Designing an antibody against ImmR

The target is the HTH-type transcriptional regulator ImmR from Pseudomonadota.

Target sequence: MHSSSVEDQDRLRLAERLRDAREYVGLSQDEVAHALGVSRPAVTNIESGNRKVEATELSKLAKLYRKSMEYLMTGRDPAPSGPTQLAFLARAVNGLSQQDIDEVARFAEFLKHKGQ

Starting antibody Fv, numbered sequentially along each chain: VH: QVQLVQSGAEVKKPGSSVKVSCKASGYGFTDIASSWVRQAPGQGLEYLGIIWFEIDTANYNEKFKGRVTITADKSTSTAYMELSSLRSEDTAVYYCARRLLLKNKGGEVVHVWGQGTMVTVSS VL: DVVMTQSPLSLPVTLGQPASISCRSSQSLVDSDGYRLLYWFQQRPGQSPRRLIYEVSNRDSGVPDRFSGSGSGTDFTLKISRVEAEDVGVYYCMQSLILPGTFGQGTKLEIK

In silico complex, binder last:
Amino acid sequence: MHSSSVEDQDRLRLAERLRDAREYVGLSQDEVAHALGVSRPAVTNIESGNRKVEATELSKLAKLYRKSMEYLMTGRDPAPSGPTQLAFLARAVNGLSQQDIDEVARFAEFLKHKGQ
Amino acid sequence: QVQLVQSGAEVKKPGSSVKVSCKASGYGFTDIASSWVRQAPGQGLEYLGIIWFEIDTANYNEKFKGRVTITADKSTSTAYMELSSLRSEDTAVYYCARRLLLKNKGGEVVHVWGQGTMVTVSS
Amino acid sequence: DVVMTQSPLSLPVTLGQPASISCRSSQSLVDSDGYRLLYWFQQRPGQSPRRLIYEVSNRDSGVPDRFSGSGSGTDFTLKISRVEAEDVGVYYCMQSLILPGTFGQGTKLEIK
């Protein structure tokens, strides 16, 4: 029965991060309820972990609080994924023609499909 | 620093509409919300409504019975307030207030007021 | 709507003396987790309002420490420990816990 205990802890941690993010930007629960199109008790229940957050609701809350969905879900800020790798790639494509850049982009798309 | 600049004074006839703009200019911020407040001559402050920029959702003071529309243009950091079916008692200074997230301060939230826009409703 | 009631509405004060302004809400302003959304604004003559106090008791940046806010539930107070000439103006409390936000009537502080 590990999944239910882990799920409960994840929901409680999400609820805490949502409350903290709301308070940091200075929003009331009523403001959030209005922005989501739900009742104020629904926001209270989300922030106490007594109500599951729907995916569309979480997306709106992330935008409203200026937080990433990764941070809200996991407690970790999204590190710039591969900042050294992205800087290297940016330098590698610097000076290429638009034609060559388009070809690199097509190859990247091919690799993404290949992995499916 | 961030400055809010509102559109200029307006003189309107009863029954018409007015649209007041409020632009945030400066560096290193993102918009959270813009609220609108008015002040009739010699009177106190009255809340009109608020808009949340990222989700383009607004809430209004019911006293205006659907006469107020608040919109935003996120790309220009500009909020708009339109008041329709104007009456003489709508003569007031209209203020915008903005809640901003400062990027270069690690996410400090600040609250700034515009200079106000005088709207006069008379024949 | 939440009704905000200020007293007094007119407050003549001698320079250097304390001033106290009361604000009462028609509903409790405590969120479910104790979060309190009560603000104080100052409007000097001929100027836009500015925020002095947020969340009951926190001074905004640049606000002198002679200003303090307190209260809970429905009763809130702004105090000025030693009134200075620059403190002349109208003071408003405001709540934003329950939409729409609502202001008190204002308290005009004057030097007598």
């Amino acid at each position: 029965m590990h999944s239910s205990s882990v799920e409960d802890q994840d929901r409680l941690r999400l609820a805490e991060r949502l409350r903290d993010a709301r308070e940091y930007v200075g929003l009331s629960q009523d403001e959030v309820a209005h922005a989501l199109g739900v009742s104020r008790p629904a926001v209270t229940n989300i922030e106490s972990g007594n109500r599951k957050v729907e995916a569309t609701e979480l997306s709106k809350l992330a935008k409203l609080y200026r937080k990433s969905m990764e941070y809200l879900m996991t407690g970790r800020d999204p590190a710039p994924s591969g900042p050294t790798q992205l800087a290297f790639l940016a330098r590698a494509v610097n000076g290429l023609s638009q034609q060559d850049i388009d070809e690199v982009a097509r190859f990247a798309e091919f690799l993404k499909h290949k992995g499916q | 620093q961030v400055q809010l600049v509102q559109s200029g004074a307006e003189v309107k006839k009863p029954g018409s509409s007015v649209k007041v703009s409020c632009k945030a200019s400066g560096y290193g911020f993102t918009d959270i919300a813009s609220s609108w407040v008015r002040q009739a001559p010699g009177q106190g402050l009255e809340y009109l409504g608020i808009i949340w920029f990222e989700i383009d959702t607004a809430n209004y003071n019911e006293k205006f019975k659907g006469r107020v529309t608040i919109t935003a243009d996120k790309s220009t950091s500009t909020a708009y307030m339109e008041l329709s079916s104007l009456r003489s008692e709508d003569t007031a200074v209209y203020y915008c207030a903005r809640r901003l997230l400062l990027k270069n301060k690690g996410g400090e939230v600040v609250h700034v007021w515009g200079q106000g826009t005088m709207v006069t409703v008379s024949s | 709507d939440v009704v905000m009631t200020q007293s007094p509405l007119s407050l003549p004060v001698t320079l250097g003396q304390p001033a106290s302004i009361s604000c009462r809400s028609s509903q409790s302003l405590v969120d479910s987790d104790g979060y309190r959304l009560l603000y104080w604004f100052q409007q000097r003559p001929g100027q836009s309002p500015r925020r002095l106090i947020y969340e009951v008791s926190n001074r905004d940046s640049g606000v002198p420490d002679r200003f303090s806010g307190s209260g809970s539930g429905t009763d809130f107070t702004l105090k000025i420990s030693r009134v200075e000439a620059e403190d002349v103006g109208v003071y408003y409390c405001m709540q934003s816990l329950i939409l729409p936000g609502t202001f008190g009537q204002g308290t005009k502080l004057e030097i007598k």

Every structure and outcome here comes from computation, with nothing measured in a lab.

1. What happens with heavy I32F/N59P and light S32D/I98M? Heavy Ile32 and Asn59 rest against target Val25 and His34, respectively, while light Ser32 hydrogen-bonds to target Gln29 and light Ile98 grazes target Asp30. Prediction: binding is greatly reduced, so the starting antibody remains the working design. The mutant cannot be placed reliably on the target. A bulky ring or a backbone-constraining proline might spoil the fit, but no mutation can be singled out.

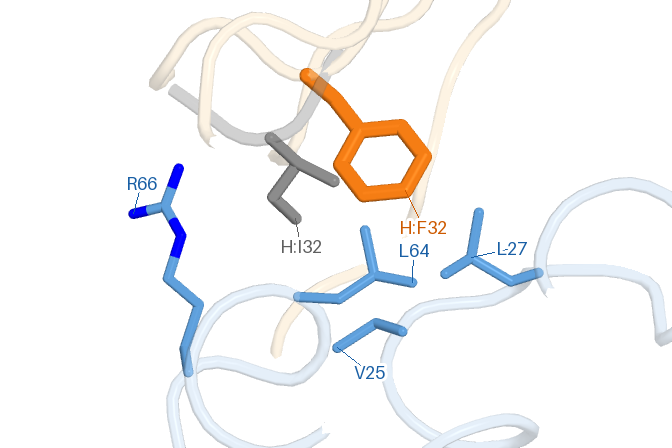
Heavy I32F near target Val25, Leu27, Leu64 and Arg66, with the old side chain gray, the new one orange and target residues blue. The close-ups each come from a single predicted structure, whose polar contacts are dashed; the discussion ignores those that don't recur across predictions.

2. How about heavy T30I/W52F with light Y35R/L97F? Heavy Thr30 touches target Arg66, and heavy Trp52 in CDR-H2 covers target Glu31, His34 and Leu64. Light Tyr35 hydrogen-bonds to the backbone of target Glu23, and the backbone of light Leu97 to target Ser28. Prediction: affinity is much higher, and this mutant becomes the working design. Heavy Phe52 trades target His34 for Leu27 and Ala35, heavy Ile30 stays against target Arg66, and light Phe97 meets target Arg40. Heavy Ile32 and Ile55 also reach target Leu27 and Leu64. Better hydrophobic packing may outweigh the loss of CDR-H3 hydrogen bonds to target Tyr24 and the positive charge of light Arg35 near target Arg22, though the mutations' shares are unknown.

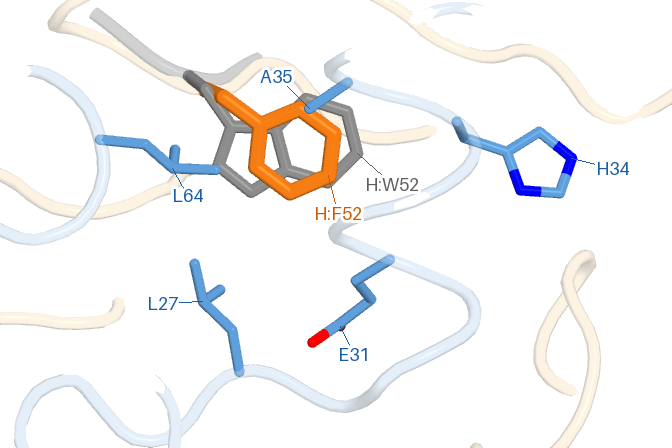
Heavy W52F with target Leu27, Glu31, His34, Ala35 and Leu64.

3. What does heavy D31Y/N59Q do? Heavy Asp31 in CDR-H1 brushes target Arg66, and heavy Asn59 in CDR-H2 lies against target His34 and hydrogen-bonds to it. Prediction: the modelled interface deteriorates, and both mutations are dropped. The backbone of heavy Tyr31 bonds to target Arg66, while heavy Gln59 touches target His34 without the hydrogen bond. The longer amide or the large tyrosine may fit less well, but the contacts do not settle the cause.

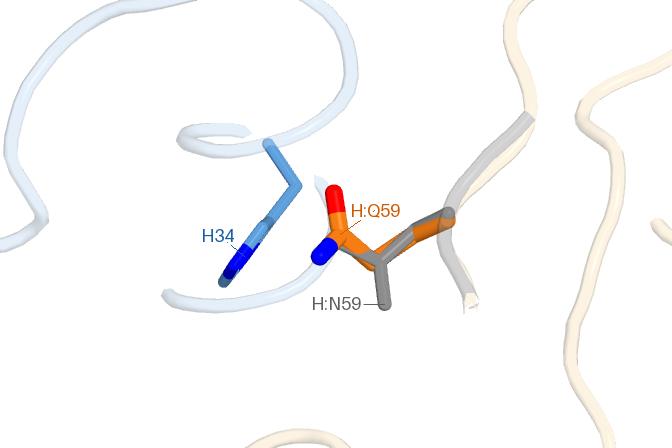
Heavy N59Q beside target His34, with the old binder laid onto the new pose.

4. Suppose one side chain shrinks and another grows, with heavy I32A and light F97W? Heavy Ile32 nestles against target Val25 and Leu27, and light Phe97 against target Arg40. Prediction: this mutant is far less likely to bind, by the model, and is set aside. No dependable pose emerges. Alanine may leave the hydrophobic patch uncovered, or tryptophan may be too large for its site.

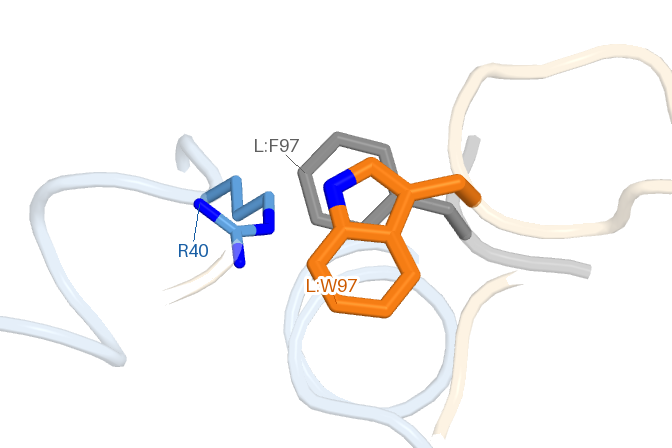
Light F97W near target Arg40, laid onto the earlier design's pose.

5. What follows from heavy F52K/T57K with light D31Q/F97W? Heavy Phe52 covers target Leu27, Glu31, Ala35 and Leu64, and heavy Thr57 touches that same alanine. Light Asp31 skims target Arg22 and Gln29, while light Phe97 meets target Arg40. Prediction: affinity is far lower, and the working design stands. The mutant's placement is uncertain. Putting a charged lysine against leucines is a plausible cost, although the other mutations may contribute.

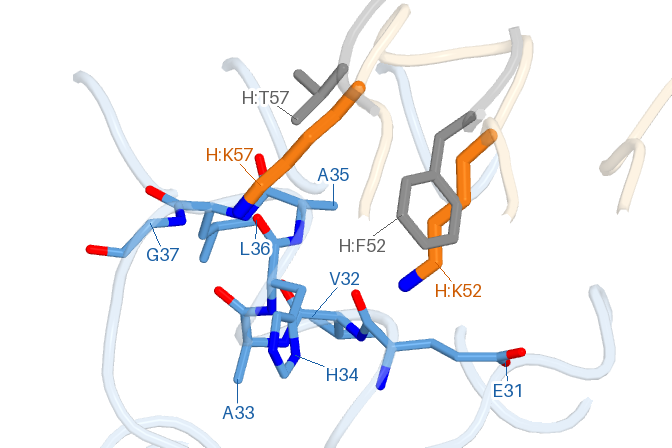
Heavy F52K/T57K near target Glu31 through Gly37, laid onto the earlier design's pose.

6. And heavy F52P/R99G with light R35Y/S96D? Heavy Phe52 sits on the target's leucine patch, while heavy Arg99 in CDR-H3 forms a salt bridge with target Glu31 and a hydrogen bond to the backbone of target Gly26. Light Arg35 lies near target Arg22, and light Ser96 just reaches target Ser28. Prediction: these mutations sharply diminish binding, and none is kept. There is no trustworthy pose to inspect, but removing the aromatic ring and the salt bridge together could well undermine the interface.

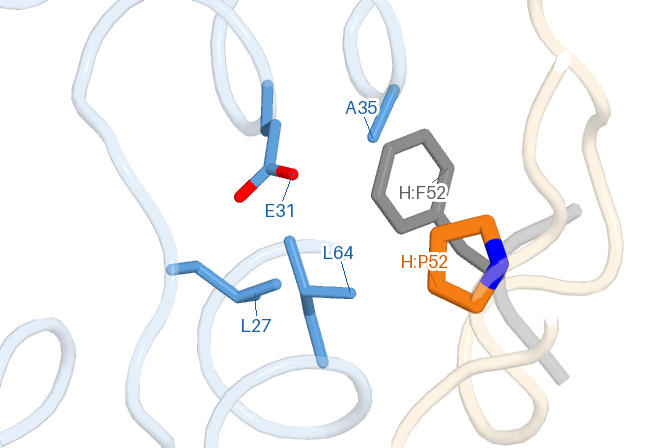
Heavy F52P with target Leu27, Glu31, Ala35 and Leu64, laid onto the earlier design's pose.

7. Where does heavy N104D with light D31N/S96R/F97A lead? Heavy Asn104 has no stable partner. Light Asp31 lightly touches target Arg22 and Gln29, light Ser96 grazes target Ser28, and light Phe97 leans on target Arg40. Prediction: binding is essentially unchanged, and so the working design stays. Light Arg96 forms a salt bridge with target Glu31 and hydrogen bonds to target Gly26 and Ser28. Light Asn31 bonds to target Arg40, but light Ala97 makes only faint contact. The polar gains may offset the lost ring.

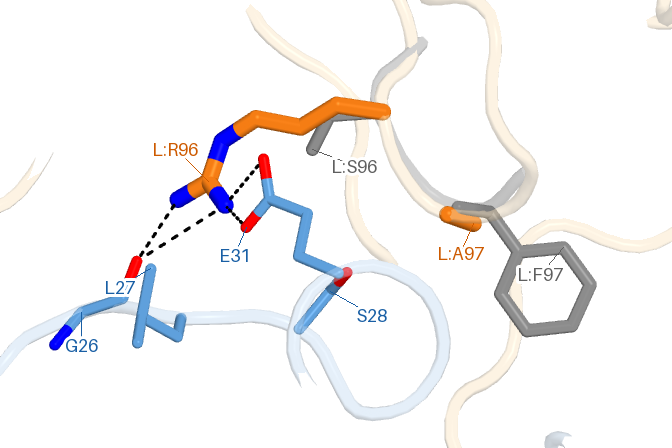
Light S96R/F97A with target Gly26, Leu27, Ser28 and Glu31, the old binder laid onto the new pose.

8. Does heavy K103L matter on its own? Heavy Lys103 sits in CDR-H3 with no lasting target contact. Prediction: affinity is lower, so the lysine stays. Leucine removes a charge and adds hydrophobic surface, yet it finds no steady partner either, and the contacts leave the decline unexplained.

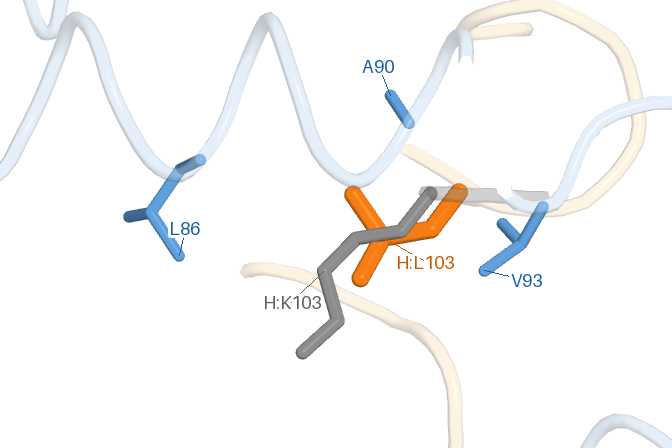
Heavy K103L with target Leu86, Ala90 and Val93, the old binder laid onto the new pose.

9. What would you expect from heavy N59D and light S32N? Heavy Asn59 hydrogen-bonds to target His34, and light Ser32 in CDR-L1 to target Gln29. Prediction: the modelled interface holds about level, and neither mutation is adopted. Heavy Asp59 still touches target His34 but loses the bond, while light Asn32 switches to touching and bonding with target Thr44. These positions seem to tolerate some exchange among small polar residues.

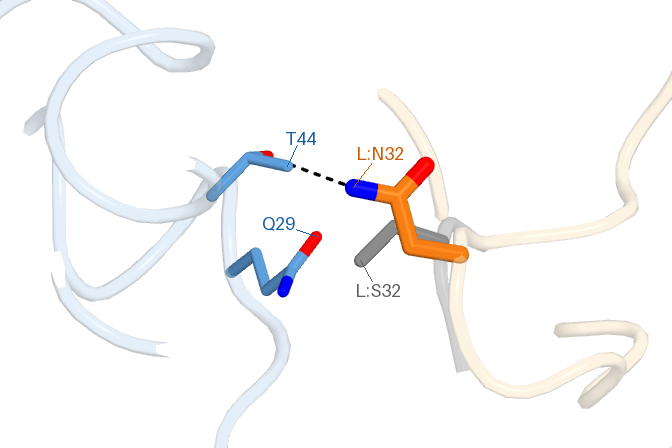
Light S32N with target Gln29 and Thr44.

10. Does moving a side-chain branch, as in heavy I50L, make a difference? Heavy Ile50 in CDR-H2 only brushes target Glu31. Prediction: binding is about the same, and isoleucine is retained. Leucine makes the same glancing contact, and heavy Ile32 picks up target Arg66. Similar size and chemistry probably explain the tolerance.

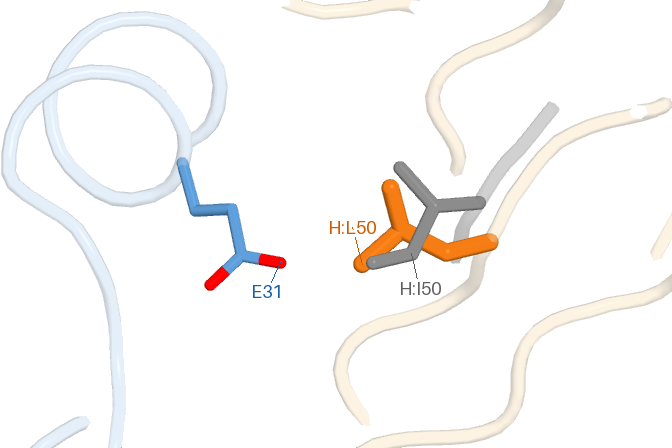
Heavy I50L beside target Glu31.

11. What about a little more bulk in CDR-H1, with heavy A33V? Heavy Ala33 makes no consistent contact with the target. Prediction: the mutation boosts binding and joins the working design. Heavy Val33 just reaches target Leu27, while heavy Asn59 loses its hydrogen bond to target His34, suggesting that this bond is dispensable. Valine may fill space beside the hydrophobic patch or steady its loop, but so light a contact is only a partial explanation.

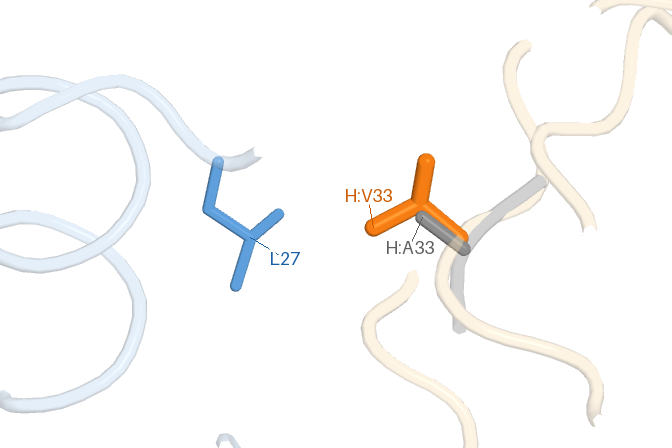
Heavy A33V beside target Leu27.

12. How does light D31E/I98Q fare? Light Asp31 in CDR-L1 now rests on target Gln29, and light Ile98 in CDR-L3 skims target Asp30. Prediction: the modelled interface improves, and both mutations are carried forward. Light Glu31 forms a salt bridge with target Arg22, lies along target Ser28 and Gln29, and hydrogen-bonds to the latter's backbone. Light Gln98 makes only marginal contact, while the backbone of light Phe97 gains a bond to target Arg40. Glutamate's longer reach is a plausible reason, though it is not tested alone.

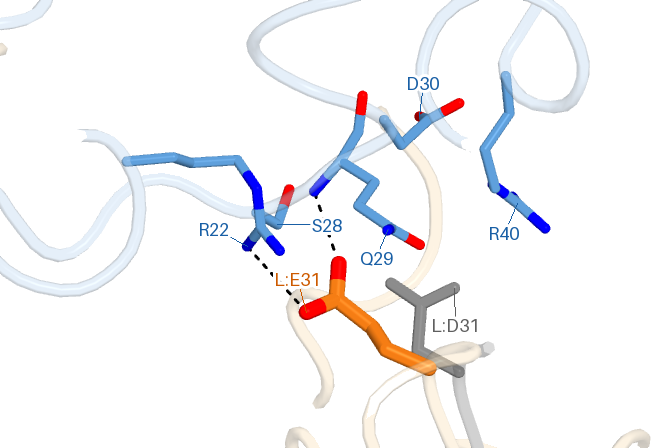
Light D31E with target Arg22, Ser28, Gln29, Asp30 and Arg40.

13. What does heavy K103L do in this updated working design? Heavy Lys103 still lacks a stable partner. Prediction: affinity is about the same, and the mutation is left out. Heavy Leu103 now meets target Glu109 and His113, and heavy Ile30 also reaches that histidine, but heavy Ile55 loses target Lys63. The new contacts may be worth little, or be balanced by the loss.

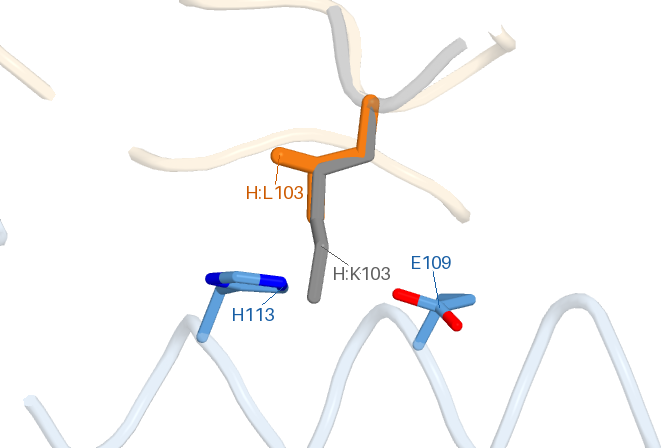
Heavy K103L with target Glu109 and His113, the old binder laid onto the new pose.

14. What comes of heavy E54Y/R99Q with light E31T/S32Y? Heavy Glu54, heavy Arg99 and light Glu31 form salt bridges with target Arg66, Glu31 and Arg22, respectively, and light Ser32 bonds to target Gln29. Prediction: binding is greatly reduced, and the mutant is discarded. Heavy Tyr54 hydrogen-bonds to target Arg66, heavy Gln99 to the backbone of target Val25 and Gly26, and light Tyr32 to target Glu47, while light Thr31 loses touch. Neutral side chains apparently cannot replace these charge pairs collectively, even when they supply hydrogen bonds.

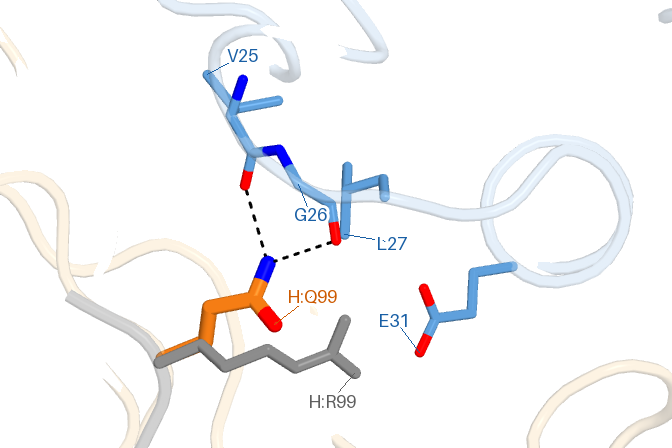
Heavy R99Q with target Val25, Gly26, Leu27 and Glu31.

15. Does rearranging CDR-H3 charges through heavy K103L/E108K change anything? Neither heavy Lys103 nor heavy Glu108 holds a steady target contact. Prediction: the mutant is about as likely to bind, by the model, and the working design is kept. Neither replacement engages the target consistently, which fits a peripheral role for these side chains.

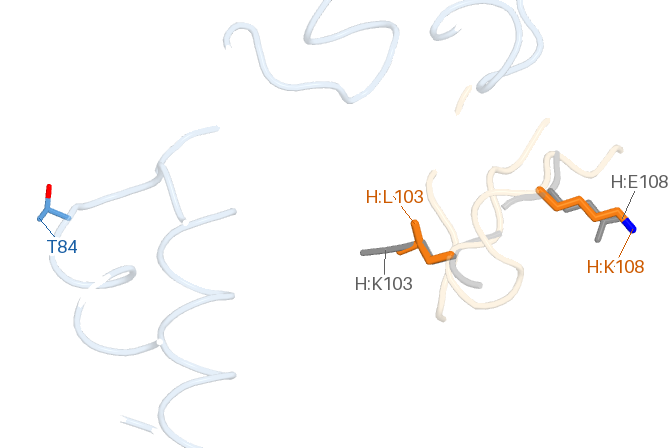
Heavy K103L/E108K with target Thr84.

16. What if heavy R99Y is the only mutation? Heavy Arg99 pairs with target Glu31 and bonds to the backbone of target Gly26. Prediction: affinity is lower, so arginine remains. Tyrosine lies against target Gly26 but makes neither polar interaction. Hydrogen bonds appear elsewhere, from heavy Gly107, light Arg35 and light Ser96 to target Tyr24, Leu27 and Ser28, yet they seem unable to make up for the arginine.

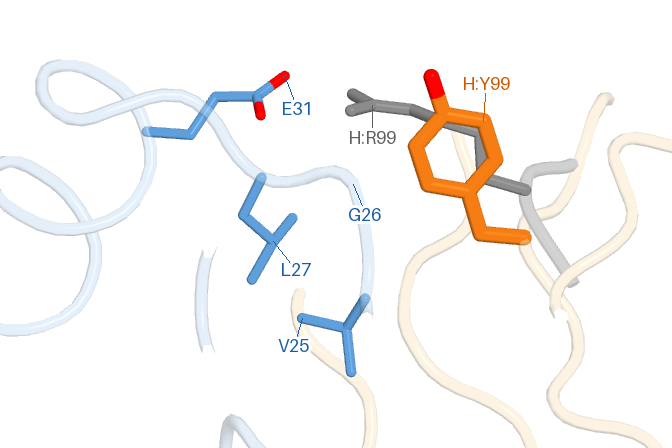
Heavy R99Y with target Val25, Gly26, Leu27 and Glu31.

17. How does the interface respond to heavy V33L/T57I/R99N/G106Y? Heavy Val33, Thr57 and Gly106 graze target Leu27, Ala35 and Tyr24, respectively, while heavy Arg99 holds target Gly26 and Glu31. Prediction: the modelled interface deteriorates, and none of these mutations is kept. Heavy Ile57 settles against target Ala35, the backbones of heavy Tyr106 and Gly107 bond to target Tyr24, and heavy Leu33 stays in faint contact. The short heavy Asn99 loses both the salt bridge and the hydrogen bond, which probably outweighs those gains.

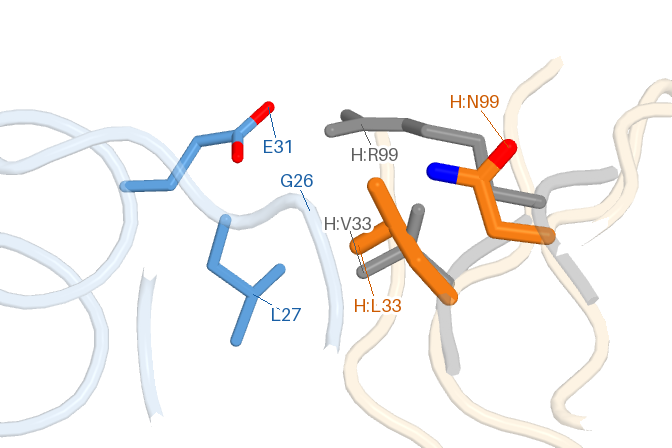
Heavy V33L/R99N with target Gly26, Leu27 and Glu31.

The best design overall is mutant 12, carrying heavy T30I/A33V/W52F and light D31E/Y35R/L97F/I98Q. Its predicted affinity is far higher than the starting antibody's, and its interface is modelled with confidence.

Final sequence: VH: QVQLVQSGAEVKKPGSSVKVSCKASGYGFIDIVSSWVRQAPGQGLEYLGIIFFEIDTANYNEKFKGRVTITADKSTSTAYMELSSLRSEDTAVYYCARRLLLKNKGGEVVHVWGQGTMVTVSS VL: DVVMTQSPLSLPVTLGQPASISCRSSQSLVESDGRRLLYWFQQRPGQSPRRLIYEVSNRDSGVPDRFSGSGSGTDFTLKISRVEAEDVGVYYCMQSFQLPGTFGQGTKLEIK

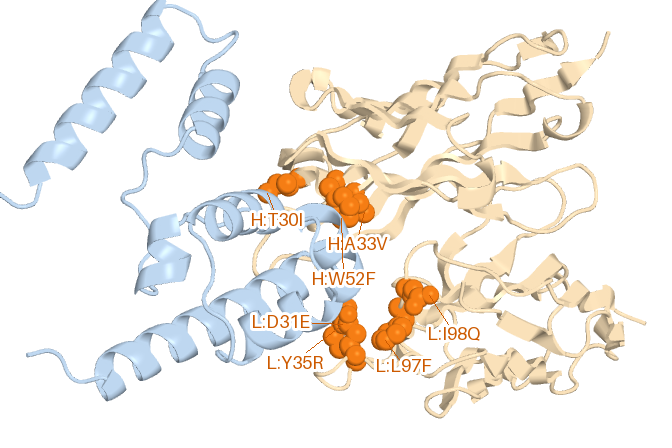
The whole final complex, with the target pale blue, the binder pale orange and side chains that differ from the start as orange spheres.

So what does ImmR want from a binder? The predictions favor hydrophobic cover over target Val25, Leu27, Ala35 and Leu64, supplied by phenylalanine at heavy 52 and isoleucines at heavy 32 and 55, with valine at heavy 33 alongside. Around that patch they favor complementary charges: heavy Arg99 for target Glu31, heavy Glu54 for target Arg66, and light Glu31 for target Arg22. The case for heavy Arg99 is the clearest, since every mutant replacing it fares worse, including a single substitution.

Small polar residues suit heavy 59 and light 32. Phenylalanine at light 97 fits against target Arg40, although alanine is tolerated in a mutant that gains polar contacts. The predictions argue against neutralizing the salt bridges and offer no reward for leucine at heavy 103. Less certainly, because these changes appear only in combinations, they also discourage alanine or phenylalanine at heavy 32, lysine or proline at heavy 52, proline at heavy 59 and tryptophan at light 97.